The site on this ATP-binding cassette domain-containing protein from the Terrabacteria group poses a mixed chemical problem. Aromatic and aliphatic side chains, many on loops, lie among charges and exposed backbone, so a binder has to cover greasy surface without stranding polar groups.

The target sequence: QVELLQKKPTSLVNRKLSCLNFKKVYEKNIIFDFSIGFDPGINFIIGKNGVGKSTFINLLMGLTRGKGEVFYNGGKVKKRYENIFAVMQDVNYQLFTESVWQELSTVTKDDGLKDEILKTINLSSKKGIHPSSLSGGEKQRLLIGMAMLSQKPIIVFDEPTSGLCKMQMDILIGFLNQMVEQGKTIIIITHDFEFIKQCDGAIYEFLK

The starting 67-residue minibinder: QEVDLDFDQVEDAVEVFLNENPDIAQVLEMADMPDGTLQPLSVLIKRDGDDITVKAKAFPLENPDDQ

All structures and effects on binding here are computed predictions, not measurements. Each design is compared with the template, the best design up to that point.

## Design 1: positions 22, 23, 46 and 57

Asparagine in place of Pro22, phenylalanine in place of Asp23, aspartate in place of Lys46 and methionine in place of Lys57 are predicted to reduce affinity sharply. No reliable pose emerges. The first three positions only graze the target, but Lys57 lies against its Phe96 and hydrogen-bonds to its Leu95 backbone. Methionine cannot donate that bond, making it a suspect, though nothing isolates it.

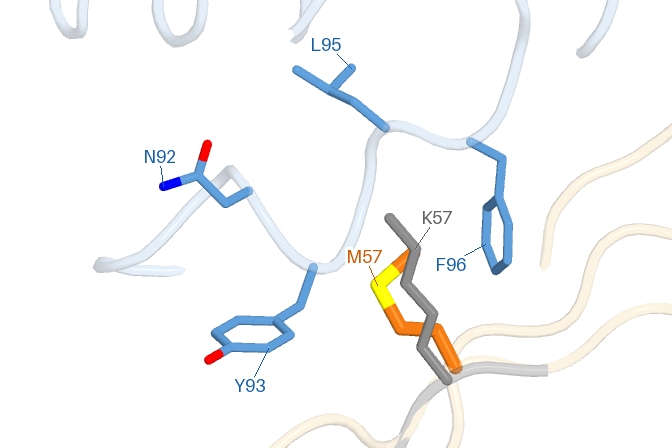
Methionine in place of Lys57 near target Leu95 and Phe96, with the old side chain gray, the new orange and target residues blue. Here and below, any dashes link polar atoms that lie close in one sampled model; the description keeps to bonds found in a majority of the models.

## Design 2: position 56

For glycine in place of Ala56, the predicted outcome is a large loss. The binder has no dependable placement, although the alanine merely brushes target Phe96. Contacts don't explain this; glycine may loosen the binder's third strand in this sequence.

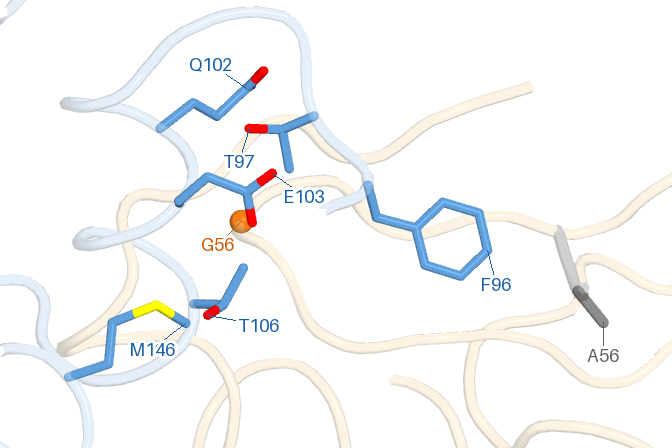
Glycine in place of Ala56, overlaid on the earlier pose near target Phe96 and Thr97.

## Design 3: positions 12, 40, 61 and 63

My read on glutamate in place of Asp12, alanine in place of Pro40, phenylalanine in place of Leu61 and threonine in place of Asn63 is a large predicted drop in affinity. The pose becomes uncertain. In the template, Asp12 pairs with target Lys79, and Leu61 rests on target Asn58 and Leu63. Larger side chains might fit poorly at either spot, but the mutations cannot be separated.

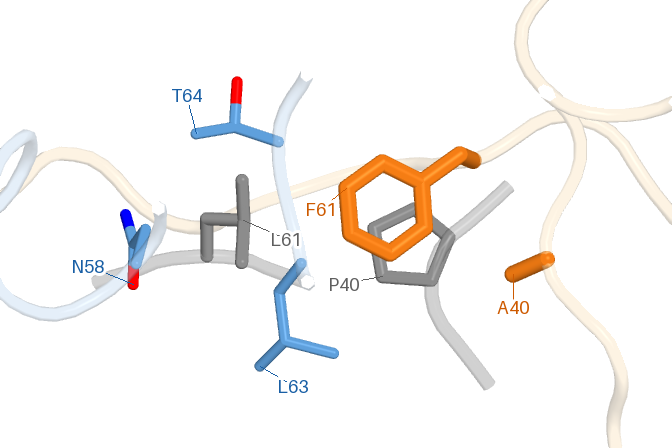
Phenylalanine in place of Leu61 and alanine in place of Pro40, overlaid on the earlier pose near target Asn58, Leu63 and Thr64.

## Design 4: positions 30 and 56

With leucine in place of Met30 and glycine in place of Ala56, predicted recognition is poorer than in the template. Met30 covers target Leu63 and Thr64, but with no trustworthy pose I cannot say whether leucine does. The glycine alone could account for the decline.

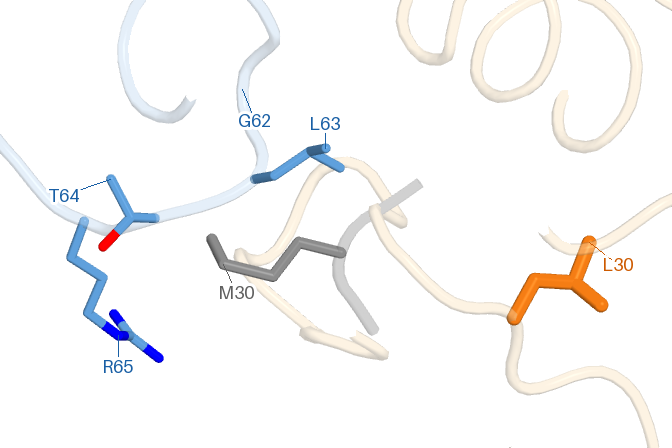
Leucine in place of Met30, overlaid on the earlier pose near target Leu63 and Thr64.

## Design 5: positions 16, 23, 25 and 56

The model says that tyrosine in place of Val16, serine in place of Asp23, valine in place of Ala25 and aspartate in place of Ala56 likely diminish binding greatly. It finds no convincing pose. Only Val16 had a substantial contact, with target Glu82. A bulky ring there or a charge beside target Phe96 could each be costly.

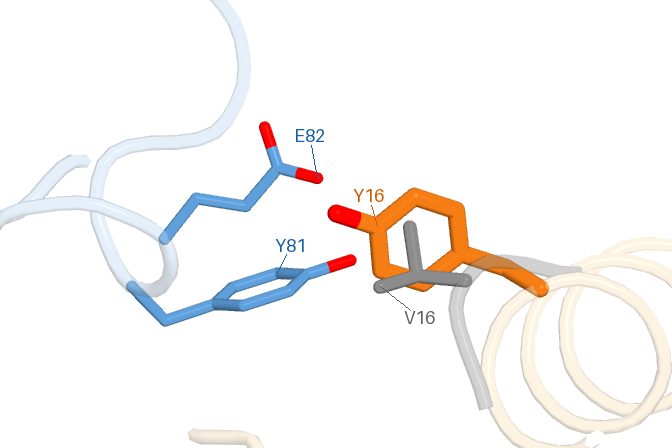
Tyrosine in place of Val16, overlaid on the earlier pose near target Tyr81 and Glu82.

## Design 6: positions 22, 26, 30 and 56

Aspartate in place of Pro22, asparagine in place of Gln26, leucine in place of Met30 and glycine in place of Ala56 strengthen the modelled interface. This becomes the template. The shorter Asn26 keeps the hydrogen bond to the target's Gln94 backbone and the contact with Thr106, while giving up packing on Gln94 and Phe96. Leu30 covers the same residues as methionine, and Asp22 only grazes target Lys109.

Leu30 and Gly56 fared badly together in design 4, so Asp22, Asn26 or both apparently change how that pair is tolerated.

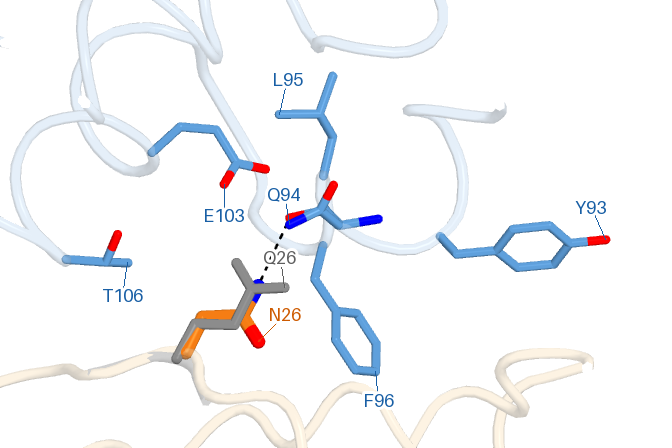
Asparagine in place of Gln26 near target Gln94, Phe96 and Thr106.

## Design 7: position 66

Threonine in place of Asp66 is predicted to be affinity-neutral, and the template stays. The aspartate only skims target Asn49 and Gly50, and threonine makes no lasting contact, suggesting that this tail position contributes little.

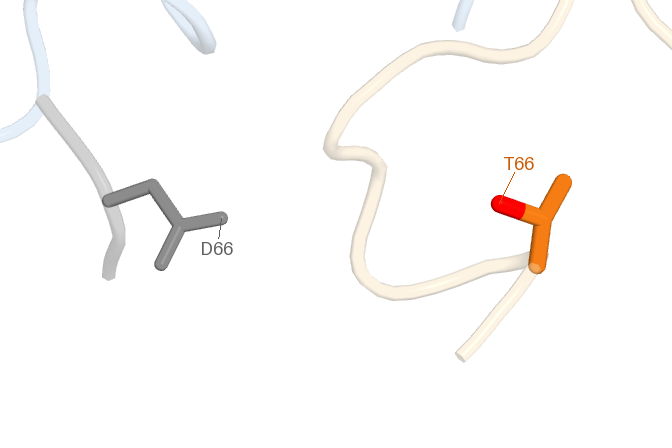
Threonine in place of Asp66, with the old binder overlaid on the new pose and no target residue close enough to draw.

## Design 8: positions 27, 57, 59 and 60

For alanine in place of Val27, arginine in place of Lys57, alanine in place of Phe59 and isoleucine in place of Pro60, the computed outcome is a heavy loss. No credible pose remains. The alanines remove surface that covered target Tyr81, Leu63, Met88 and Tyr93, and arginine may not reproduce lysine's bonds to the Asn92 and Leu95 backbone. Any of the four could contribute.

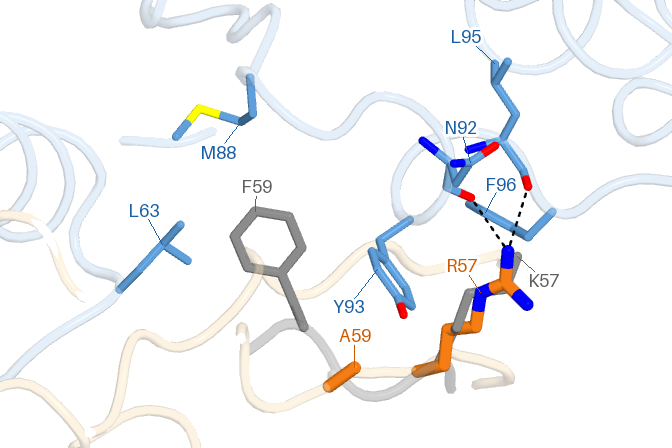
Arginine in place of Lys57 and alanine in place of Phe59 near target Leu63, Met88, Tyr93 and Phe96.

## Design 9: positions 24 and 30

I read histidine in place of Ile24 with glutamate in place of Leu30 as a steep fall in predicted affinity. The model cannot settle on a pose. Ile24 lay against target Gln102, Ser105 and Thr106, and Leu30 against Leu63 and Thr64. Both replacements are polar and probably costlier to bury.

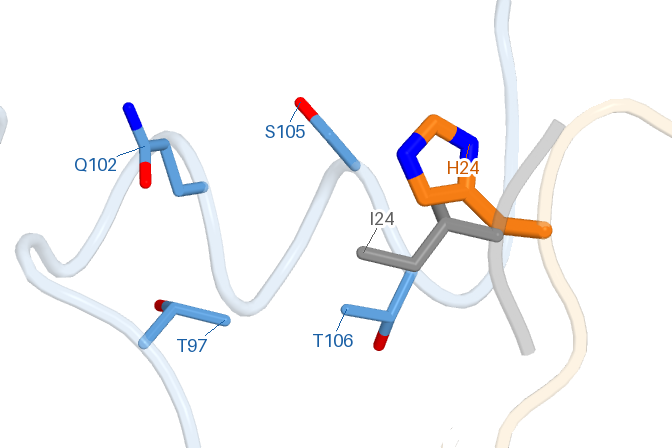
Histidine in place of Ile24 near target Gln102, Ser105 and Thr106.

## Design 10: position 31

With valine in place of Ala31, predicted recognition improves, and this becomes the template. Neither residue holds a target contact, so the effect is presumably indirect; beta-branched valine suits a strand and may steady it. Binder Glu29 trades a hydrogen bond to target Tyr81 for a salt bridge with Lys79, and binder Phe59 reaches target Gln94.

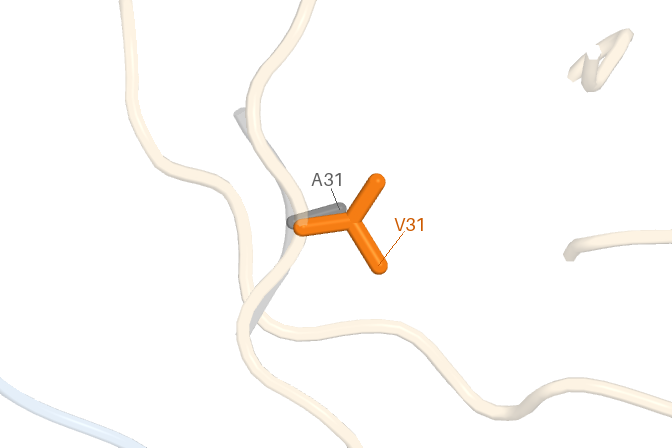
Valine in place of Ala31, with no target residue close enough to draw.

## Design 11: positions 12 and 59

According to the model, asparagine in place of Asp12 and isoleucine in place of Phe59 likely leave binding about the same. The template stays. Asn12 still touches target Lys79, without the salt bridge. Ile59 keeps Tyr93 but loses Leu63, Met88 and Gln94. New contacts from binder Leu28, Ser42 and Lys57 may compensate.

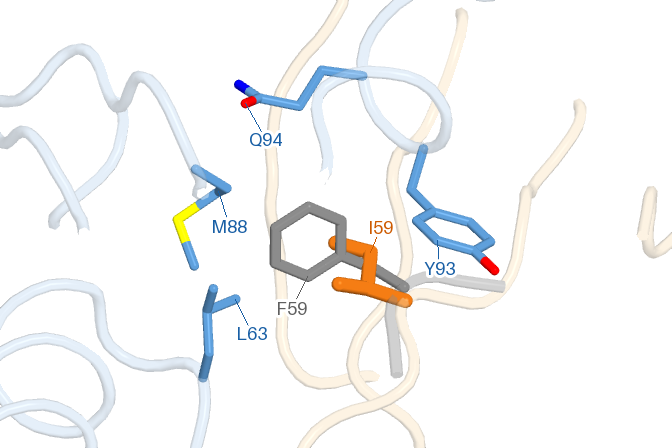
Isoleucine in place of Phe59 near target Leu63, Met88, Tyr93 and Gln94.

## Design 12: position 24

Asparagine in place of Ile24 greatly weakens the modelled interface. It retains target Thr106 but loses Ser105. This single mutation, consistent with design 9, suggests that the target helix wants a nonpolar partner despite its hydroxyl groups.

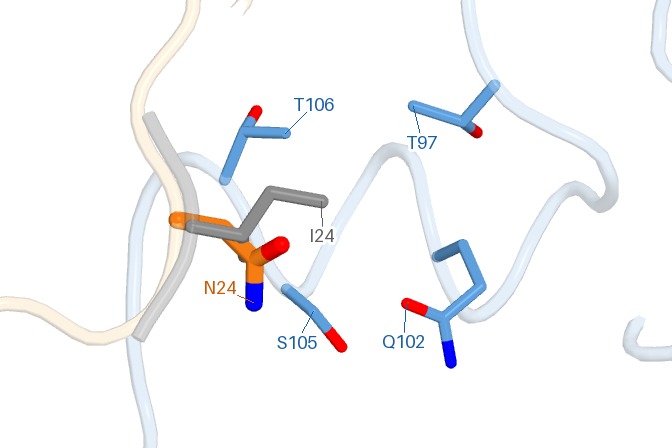
Asparagine in place of Ile24 near target Gln102, Ser105 and Thr106.

## Design 13: positions 30 and 40

Methionine in place of Leu30 with phenylalanine in place of Pro40 is predicted to be strongly affinity-reducing. Both still touch target Leu63, and methionine also reaches Arg65, but binder Phe59 loses Leu63 and Gln94, and Glu29 its packing on Tyr81. Methionine was accommodated in the starting design, so I suspect crowding by the new ring, though it is never tried alone.

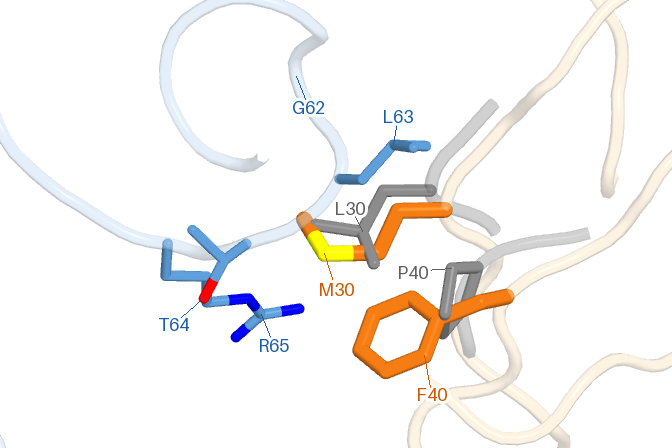
Methionine in place of Leu30 and phenylalanine in place of Pro40 near target Leu63, Thr64 and Arg65.

## Design 14: positions 57 and 60

For valine in place of Lys57 and valine in place of Pro60, the predicted outcome is a loss. Val57 still meets target Phe96 but cannot hydrogen-bond to the Asn92 and Leu95 backbone, while Val60 hardly reaches Tyr93, which proline covered. Either could matter.

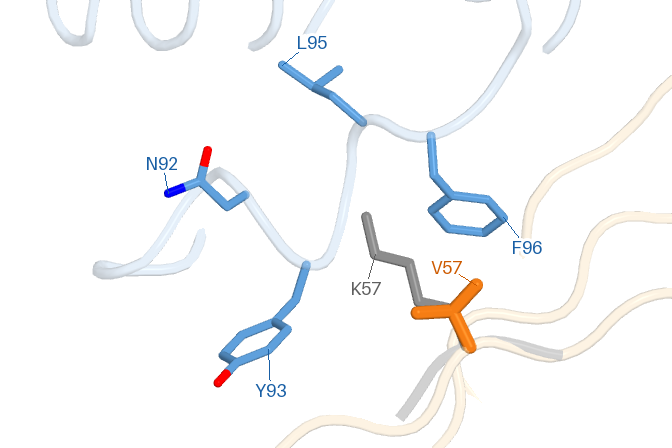
Valine in place of Lys57 near target Asn92, Leu95 and Phe96.

## Design 15: position 29

My read on arginine in place of Glu29 is no real difference in predicted affinity, so the template stays. Packing on target Tyr81 survives, while Lys79 loses its salt bridges to both Glu29 and Asp12. Tolerating a charge reversal suggests that those pairs are worth little.

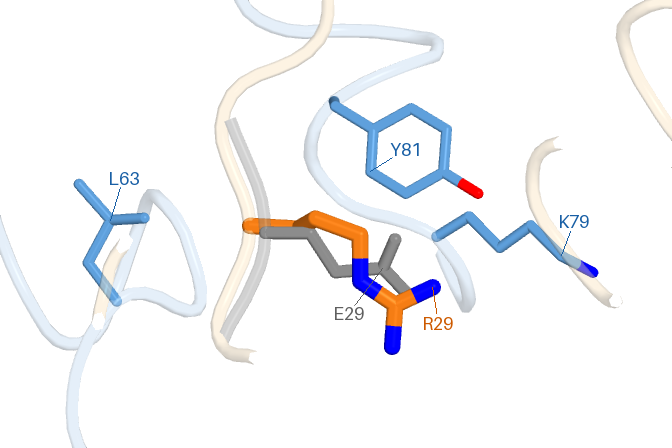
Arginine in place of Glu29 near target Lys79 and Tyr81.

## Design 16: positions 20 and 29

With asparagine in place of Glu20 and methionine in place of Glu29, predicted recognition is better, giving a new template. Asn20 makes no steady contact but removes a negative charge near target Glu82. Met29 lays an uncharged chain against Tyr81, and the Lys79 salt bridges again disappear. Less repulsion and easier burial are both plausible, and neither is isolated.

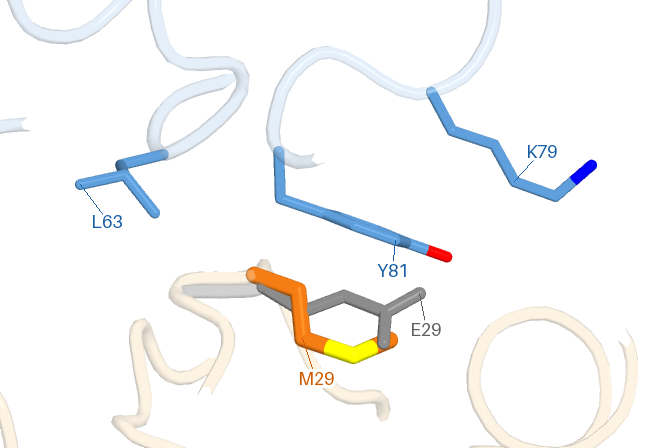
Methionine in place of Glu29 near target Lys79 and Tyr81.

## Design 17: positions 55 and 58

The model says that valine in place of Lys55 and glutamine in place of Ala58 likely diminish binding greatly. Val55 loses target Phe96. Gln58, where alanine only brushed Tyr93, gains Phe96 and a bond to the Leu95 backbone, but the binder shifts. Its Met29, Leu30 and Leu38 leave target Tyr81, Thr64 and Arg65, respectively, which may outweigh the new contacts.

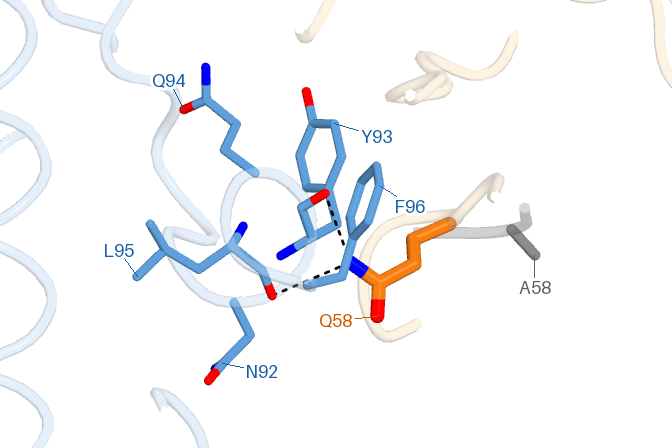
Glutamine in place of Ala58 near target Tyr93, Leu95 and Phe96, with the old binder overlaid on the new pose.

## What the target wants

The best overall is design 16, carrying the mutations of designs 6, 10 and 16. Its modelled interface is confident, and it is predicted to bind far better than the start.

Its sequence: QEVDLDFDQVEDAVEVFLNNNDDIANVLMLVDMPDGTLQPLSVLIKRDGDDITVKGKAFPLENPDDQ

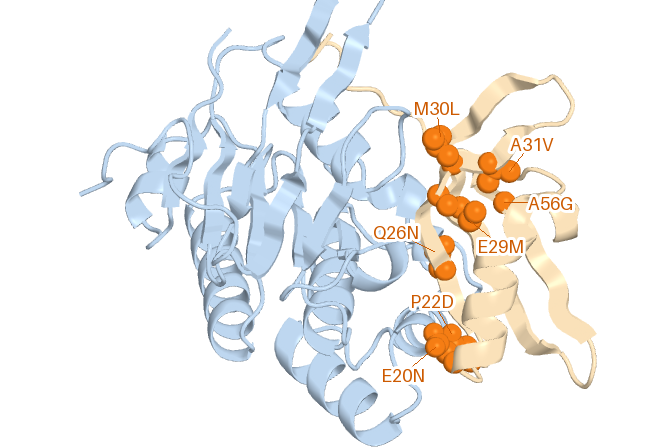
The final complex, target pale blue and binder pale orange, with side chains that differ from the start as orange spheres.

The predictions favor nonpolar cover for target Leu63, from binder Leu28, Leu30, Pro40, Phe59 and Leu61, and for Tyr81, from Val27 and Met29. Binder Phe59 and Pro60 meet target Tyr93, while Leu44, Lys55 and Lys57 lie on Phe96. The clearest single preferences are isoleucine over asparagine at binder position 24 and valine over alanine at 31, the latter without a direct contact.

The favored polar contacts are mainly to target backbone: Asn26 to Gln94, and Lys57 to Asn92 and Leu95. Salt bridges to target Lys79 appear dispensable. The predictions argue against a polar residue at binder position 24 and, less firmly because mutations came together, against replacing Lys55 or Lys57, bulk at 40, charge at 30 and an acid facing target Glu82.